# Changing a nanobody against MoeZ, trial by trial

The target was the putative adenylyltransferase/sulfurtransferase MoeZ from Pseudomonadota, possibly a single domain of it.

Target sequence: MKTFDDMIAECLEQGVQELMPWDLSEWLEEATRKSPILLDIREPYEYQQFHLENSINVPRGILESACEYGYEETVPEMACSRERDIVLICRSGKRSVLAAYTLHQMGFHNTISLKTGVKGWNDFDQPMINNESAEVDLDEVDAILTEKPTPAQLGVKI

Starting nanobody, numbered sequentially like the target: QVQLQESGGGLVQPGGSLRLSCAASGSLSSLNAWGWYRQTPGNQRELVATITSSGKARYADSLKGRFTISRENAENTVYLQMNSLKPEDTAIYYCKYYQVRDYDSLESYWGQGTQVTVSS

Backbone model:
Amino acid sequence: MKTFDDMIAECLEQGVQELMPWDLSEWLEEATRKSPILLDIREPYEYQQFHLENSINVPRGILESACEYGYEETVPEMACSRERDIVLICRSGKRSVLAAYTLHQMGFHNTISLKTGVKGWNDFDQPMINNESAEVDLDEVDAILTEKPTPAQLGVKI
Amino acid sequence: QVQLQESGGGLVQPGGSLRLSCAASGSLSSLNAWGWYRQTPGNQRELVATITSSGKARYADSLKGRFTISRENAENTVYLQMNSLKPEDTAIYYCKYYQVRDYDSLESYWGQGTQVTVSS
Repeated sequence: MKTFDDMIAECLEQGVQELMPWDLSEWLEEATRKSPILLDIREPYEYQQFHLENSINVPRGILESACEYGYEETVPEMACSRERDIVLICRSGKRSVLAAYTLHQMGFHNTISLKTGVKGWNDFDQPMINNESAEVDLDEVDAILTEKPTPAQLGVKI
Repeated sequence: QVQLQESGGGLVQPGGSLRLSCAASGSLSSLNAWGWYRQTPGNQRELVATITSSGKARYADSLKGRFTISRENAENTVYLQMNSLKPEDTAIYYCKYYQVRDYDSLESYWGQGTQVTVSS
């Protein structure tokens, strides 16, 4: 049986690239380096609360068809971008590894996963915006992103 | 699990220099970054400089050219060299240490702060 972490490890072994929040921050500030496409694969309600400025939201569940021409969910900016650097972003950097592998198989040669996701971006004191383009408060983001699993979700017998 | 020890603050005349240091101890990771921040009474902490594990340094625009951040990995220590100090540089200076120890978890720690006073 493969666990979620086993699947991530296999993708990394197959060459999926990652970058740290401080590496992405540096890249976005380099005037001479072309900015990557920031592809946020979280659900729309998560994206609406806060996201990196200039990011595109394509939920994981439609990613493959959204990145090809010919579907109602096609995102033309993605479908034409197989040669671009693409940074994939999720909550904590796990799902984005699998998504980066998927897009690489589809001919997106320069996919990169943001390690620690929006959680690490916020913990590194980097800014995000809401759907009205207003900067969000880092402490409010931290509160929303703090996981509170129930004992049942942890698999604890009572 | 990580403790930070700041030093090097004090009183200095305008135009003078100080070197701040911050040493980390405890359960440390090689995937890390450092920041220096400063705070005056009644204001939010503001970023002064950052330095990443690759040694890349960045500075707040208003401080460019006067301050230099550097790191000594063997001693798990970050430095802030402050030159041409002005009365408006008077503040409490804080180091901040960021690390990733688990795959999807970023931790951060603040130092206790050190007072820098530039006499007017």

All structures and binding outcomes here were computed, and none was measured experimentally.

## Trial 1

The binder's CDR3 was changed from Y to G at position 98. Y98 had rested against target F124 and hydrogen-bonded to target D125. With this change, predicted binding declined sharply from the starting design, which remained the current lead. No reliable complex emerged, suggesting that the ring was an anchor.

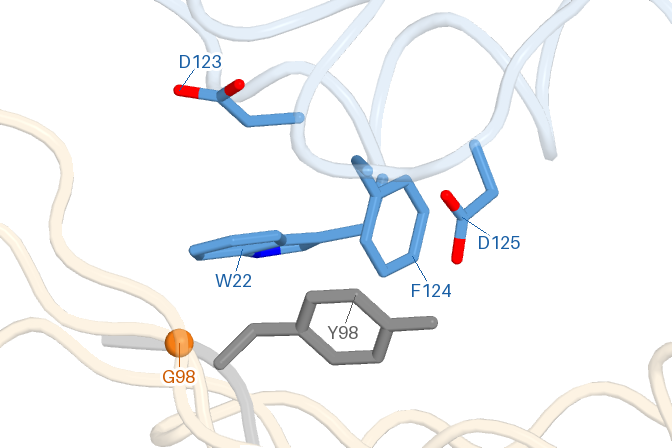
Y to G at position 98 near target F124 and D125, with the old side chain gray, the new orange and target residues blue. Dashes in these pictures mark polar contacts in a single prediction; the discussion ignores those that don't recur across predictions.

## Trial 2

In CDR2, R became K at position 58. R58 had touched target S25 and E26 and formed a salt bridge with E29. According to the prediction, the binder held the target about as well as before, and the change was not kept. K58 preserved the salt bridge and a hydrogen bond to target S25, so either positive side chain seemed adequate.

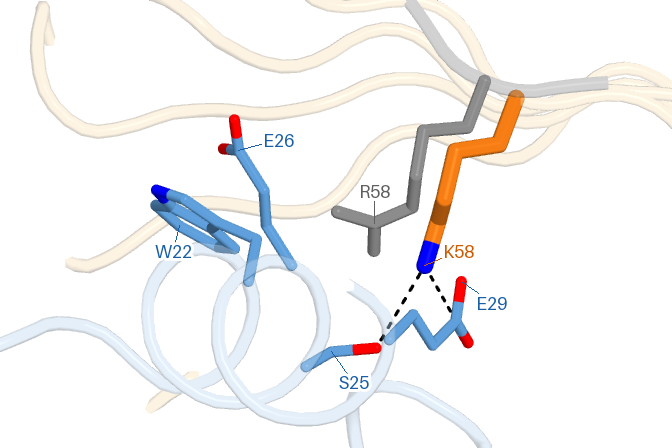
R to K at position 58, near target S25, E26 and E29.

## Trial 3

The change was L to I at position 106 in CDR3, where L106 had lain against target P21, W22, G120 and D123. Modelled binding strengthened, and this became the current lead. I106 additionally reached target M20 and T116, and its backbone hydrogen-bonded to D123. Branching nearer the backbone probably fitted this patch better.

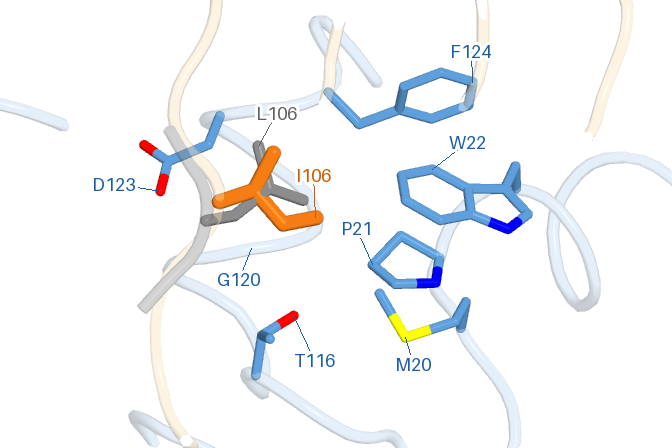
L to I at position 106, near target M20, W22, T116 and D123.

## Trial 4

This trial combined Y to R at position 98 with Y to W at position 103. Y98 had engaged target F124 and D125, while CDR3's Y103 had touched target K94 and K115 and hydrogen-bonded to E18 and the G93 backbone. The pair came out far behind the current lead in the prediction. No dependable pose formed; losing the ring at 98 or crowding at 103 could have been responsible.

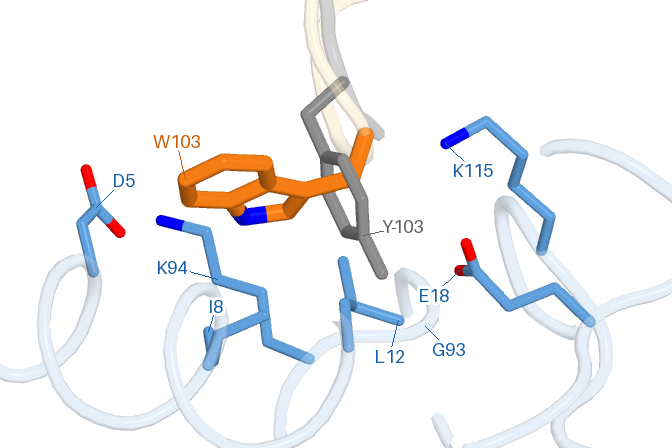
Y to W at position 103, near target E18, K94 and K115.

## Trial 5

The changes were A to V at position 33 in CDR1, Y to F at 98 and I to V at 106. A33 had touched target W22, Y98 the F124–D125 pair, and I106 the patch around P21. This variant was expected to bind worse and was dropped. V33 added target F124 and F98 lost the hydrogen bond to D125, while V106 retained only T116 and D123. That reduced coverage was a plausible cause.

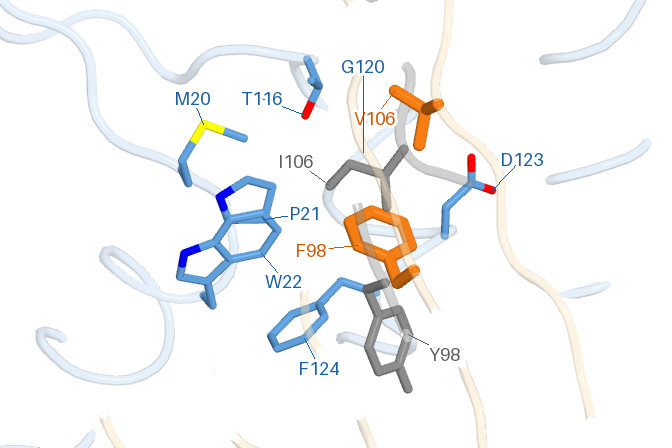
I to V at 106 and Y to F at 98, near target W22, D123 and F124.

## Trial 6

T became S at position 52 in CDR2, R became K at 58, and Y became F at 98. T52 had touched target W22, R58 target S25 and E29, and Y98 target F124 and D125. With these introduced, predicted binding improved, and all three entered the current lead. S52 gained a hydrogen bond to target E26, and K58 one to Q126. F98 stayed on target F124, joined by binder T50. The new polar contacts may have helped, though no change could be credited alone.

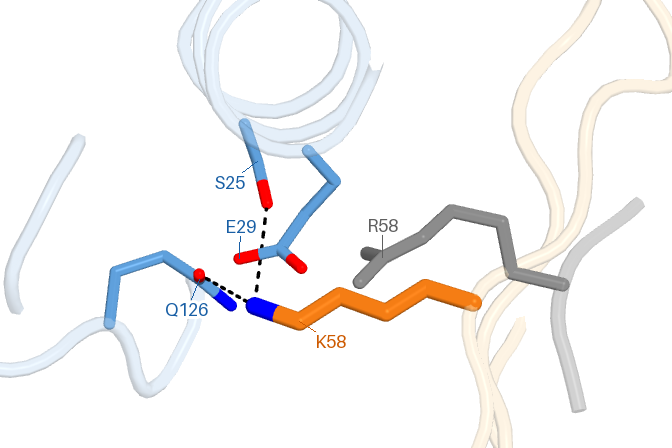
R to K at position 58, near target S25, E29 and Q126.

## Trial 7

The changes were A to R at position 33, Y to A at 103 and S to A at 105. A33 had touched target W22 and F124, Y103 had spanned target I8, L12, E18, K94 and K115, and S105 had grazed T116 and K119. The prediction made this binder much worse at holding the target, and it was discarded. R33 kept its neighbours, but A103 had no stable contact. Removing that ring probably hurt, as might the added bulk at 33.

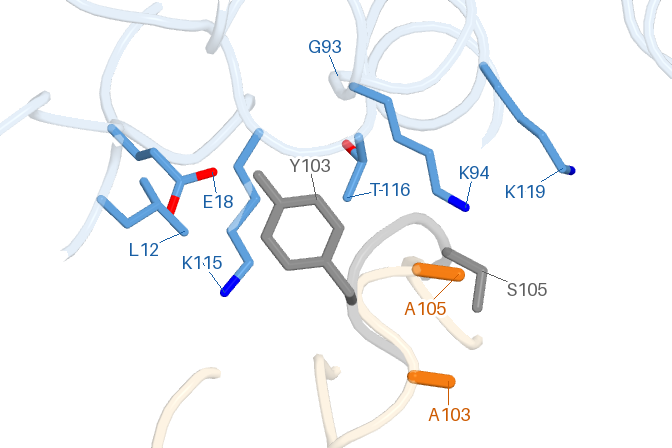
Y to A at 103 and S to A at 105, near target E18, K94 and T116.

## Trial 8

K became R at position 56 in CDR2, and F became G at 98. K56 had formed a salt bridge with target E30, and F98 had rested on F124. Computed binding weakened greatly, so neither was kept. R56 paired with target E26 instead, and G98 scarcely reached F124. As in trial 1, the missing ring was the likely problem.

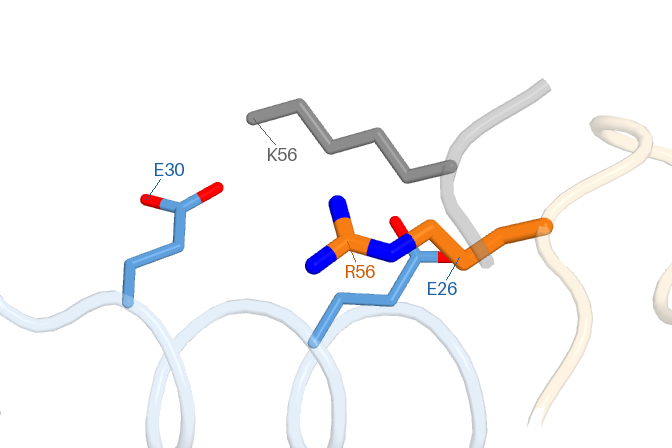
K to R at position 56, near target E26 and E30.

## Trial 9

This trial applied K to F at position 58, F to L at 98 and Y to F at 103. K58 had engaged target S25, E29 and Q126, F98 target F124, and Y103 the surface around target E18. The prediction placed it far behind the current lead. Without a trustworthy pose, the losses of a charge, a ring and a hydroxyl could not be separated.

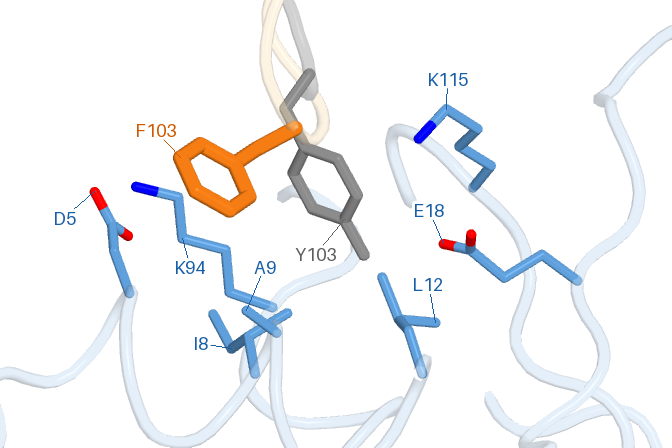
Y to F at position 103, near target I8, E18 and K94.

## Trial 10

The changes were L to I at position 31 in CDR1, Y to F at 103 and I to P at 106. L31 had brushed target W22 and K115, Y103 had bonded to E18, and I106 had covered the P21 patch. This variant was expected to bind much worse and was set aside. I31 met target M20 and W22, F103 shifted toward D5 and A9, and P106 left M20, P21 and W22. Rigid proline may have reshaped CDR3.

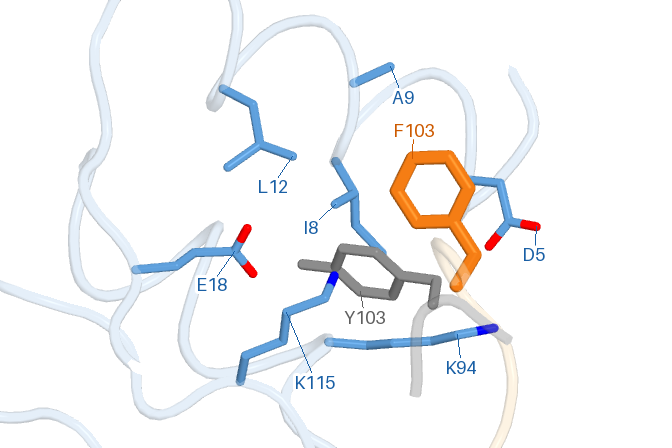
Y to F at position 103, near target D5, I8 and A9.

## Trial 11

In CDR1, N became D at position 32, where N32 had only skimmed target W22. Predicted binding held steady, and the change was not adopted. D32 was equally peripheral, which probably explained why its charge mattered little.

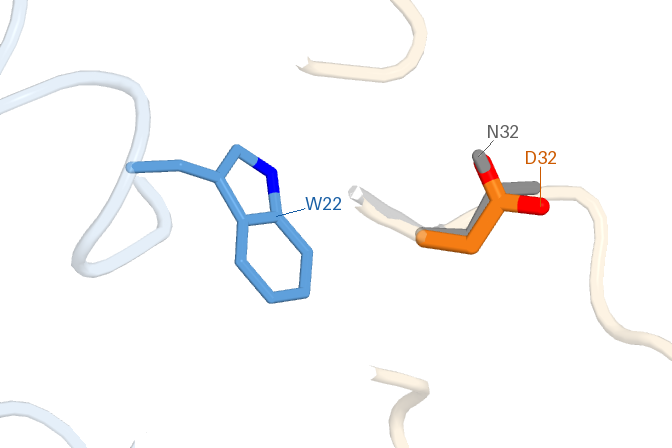
N to D at position 32, near target W22.

## Trial 12

F became M at position 98, and I became F at 106. F98 had touched target F124, and I106 the patch including M20, P21 and T116. According to the prediction, the binder held the target far less well, so both were dropped. M98 still met target F124, but F106 left M20, P21 and T116, and binder D104 lost packing against target S92 and K94. Hydrophobicity without the matching shape seemed insufficient.

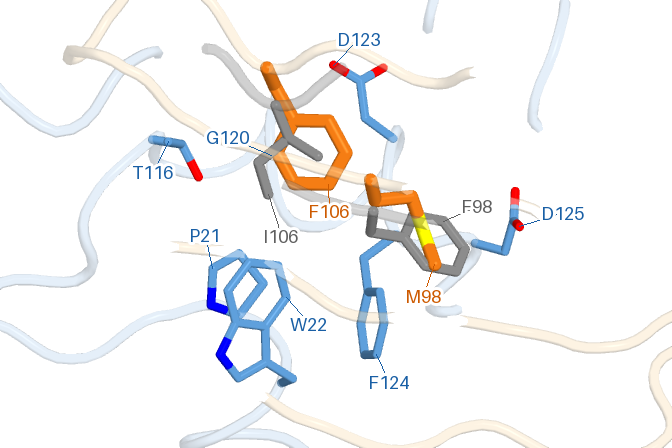
I to F at 106 and F to M at 98, near target W22, D123 and F124.

## Trial 13

The changes were S to D at position 54, D to L at 104 and I to L at 106. S54 in CDR2 had grazed target E26, D104 in CDR3 had formed a salt bridge with K94, and I106 had covered the P21 patch. Modelled binding weakened, and the current lead stood. D54 put negative charge beside target E26, L104 lost the salt bridge, and L106 touched only target G120 and D123. Each could have contributed.

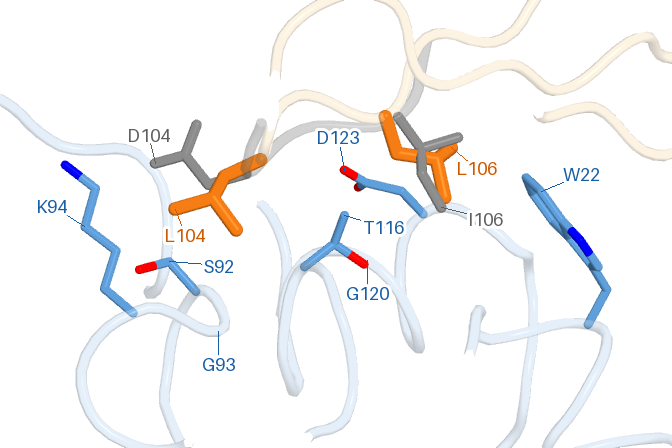
I to L at 106 and D to L at 104, near target K94, G120 and D123.

## Trial 14

N became D at position 32, Q became R at 99, and Y became F at 103. N32 had skimmed target W22, CDR3's Q99 had no lasting contact, and Y103 had hydrogen-bonded to target E18 and G93. The variant came out level with the current lead in the prediction and was not kept. D32 and R99 stayed peripheral, while F103 lost those bonds but still touched target I8 and K94. The hydroxyl seemed dispensable, pointing toward the other changes in trials 9 and 10.

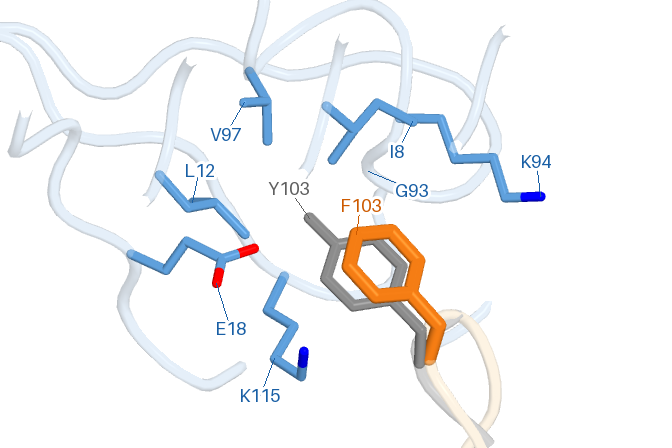
Y to F at position 103, near target I8, E18 and K94.

## Trial 15

The CDR3 changes were F to Y at position 98, Q to E at 99 and V to A at 100. F98 had touched target F124, Q99 nothing consistently, and V100 target M20. This variant was expected to bind about the same, leaving the current lead in place. Y98 restored the hydrogen bond to target D125, while E99 and A100 made only glancing contact. Either ring apparently served at 98.

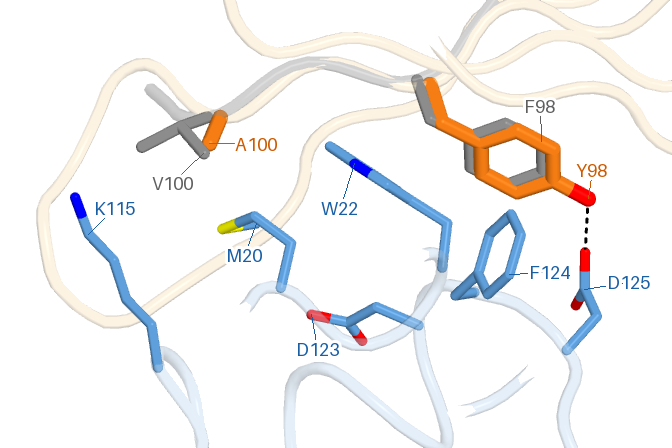
F to Y at 98 and V to A at 100, near target M20, F124 and D125.

## Trial 16

T became A at position 50 in CDR2, D became E at 104, and S became A at 105. T50 had touched target F124, D104 target S92 and K94, and S105 had grazed T116 and K119. With these introduced, predicted binding declined, and none was kept. E104 preserved the salt bridge to target K94 and A105 stayed marginal, but A50 lost F124. That gap, or the longer acid at 104, may have been costly.

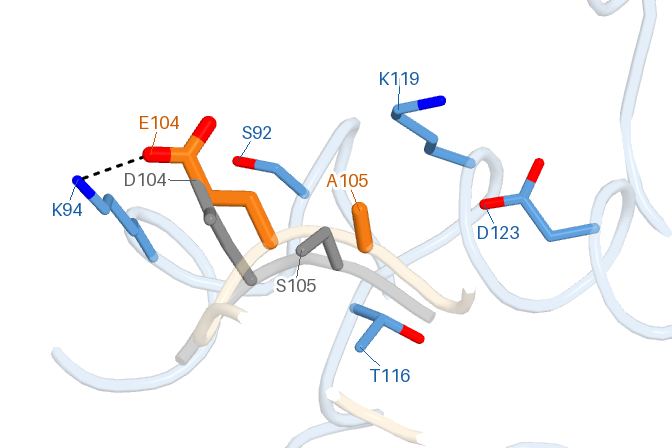
D to E at 104 and S to A at 105, near target S92, K94 and T116.

## Trial 17

The only change was I to L at position 106, where I106 had stretched from target M20 and T116 to D123. The prediction made the binder worse at holding the target, so I106 stayed. L106 lost target M20 and T116, mirroring trial 3 and supporting a preference based on shape.

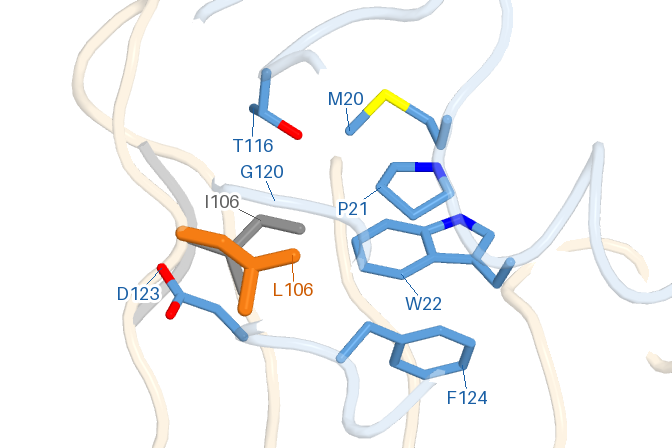
I to L at position 106, near target M20, W22 and T116.

## Trial 18

W became M at position 34 in CDR1, and S became V at 53 in CDR2. Neither old residue had touched the target consistently. Computed binding strengthened, and both entered the current lead. The new residues also lacked stable contact, and binder K58 lost its salt bridge to target E29, so the contacts did not explain the gain.

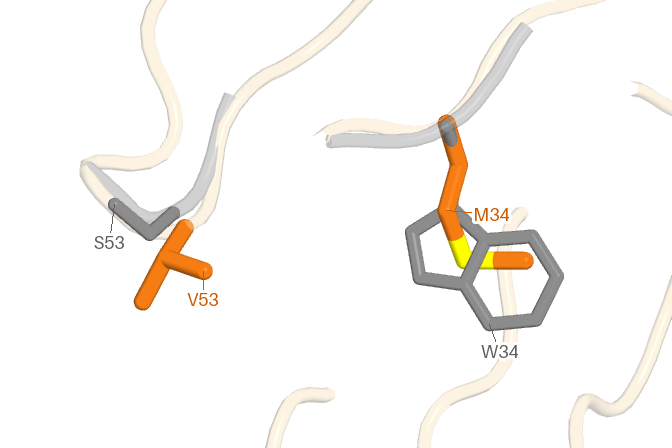
S to V at 53 and W to M at 34, with no target residue close enough to draw.

## The final design

The design from trial 18 was best overall, with a confidently modelled interface and much better predicted binding than the start. It carried M34, S52, V53, K58, F98 and I106.

Final sequence: QVQLQESGGGLVQPGGSLRLSCAASGSLSSLNAMGWYRQTPGNQRELVATISVSGKAKYADSLKGRFTISRENAENTVYLQMNSLKPEDTAIYYCKYFQVRDYDSIESYWGQGTQVTVSS

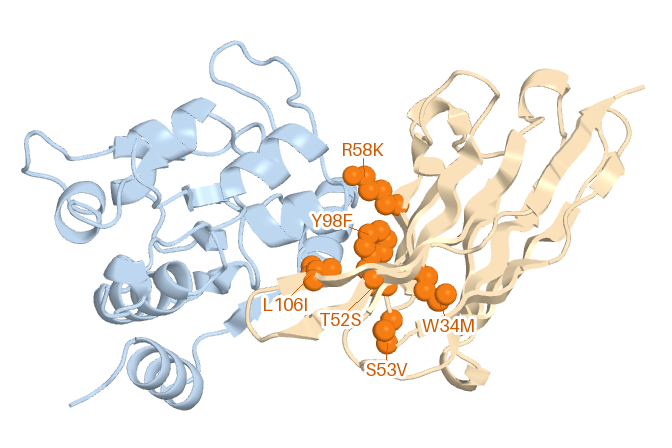
The final complex, with the target pale blue, the binder pale orange and side chains differing from the start as orange spheres.

## What the predictions favored

CDR3 carried much of the interface. The predictions favored F or Y at binder position 98 against target F124, and I at 106 across target M20, P21, W22 and T116. They also favored Y or F at 103 near target I8 and K94, and an acid at 104 paired with K94, though these were varied only in combinations.

In CDR2, the favored design placed T50 against target F124, S52 and S54 in hydrogen bonds with E26, K56 beside E30, and K58 near S25, E29 and Q126. It kept A33 small against target W22, while binder Y37 and K96, never varied, engaged target D125. M34 and V53 helped as a pair for unexplained reasons.

The clearest things to avoid were G at 98 and L at 106. Combined changes also cautioned against other nonaromatic residues at 98, V, P or F at 106, A or W at 103, larger residues at 33, and negative charge beside target E26.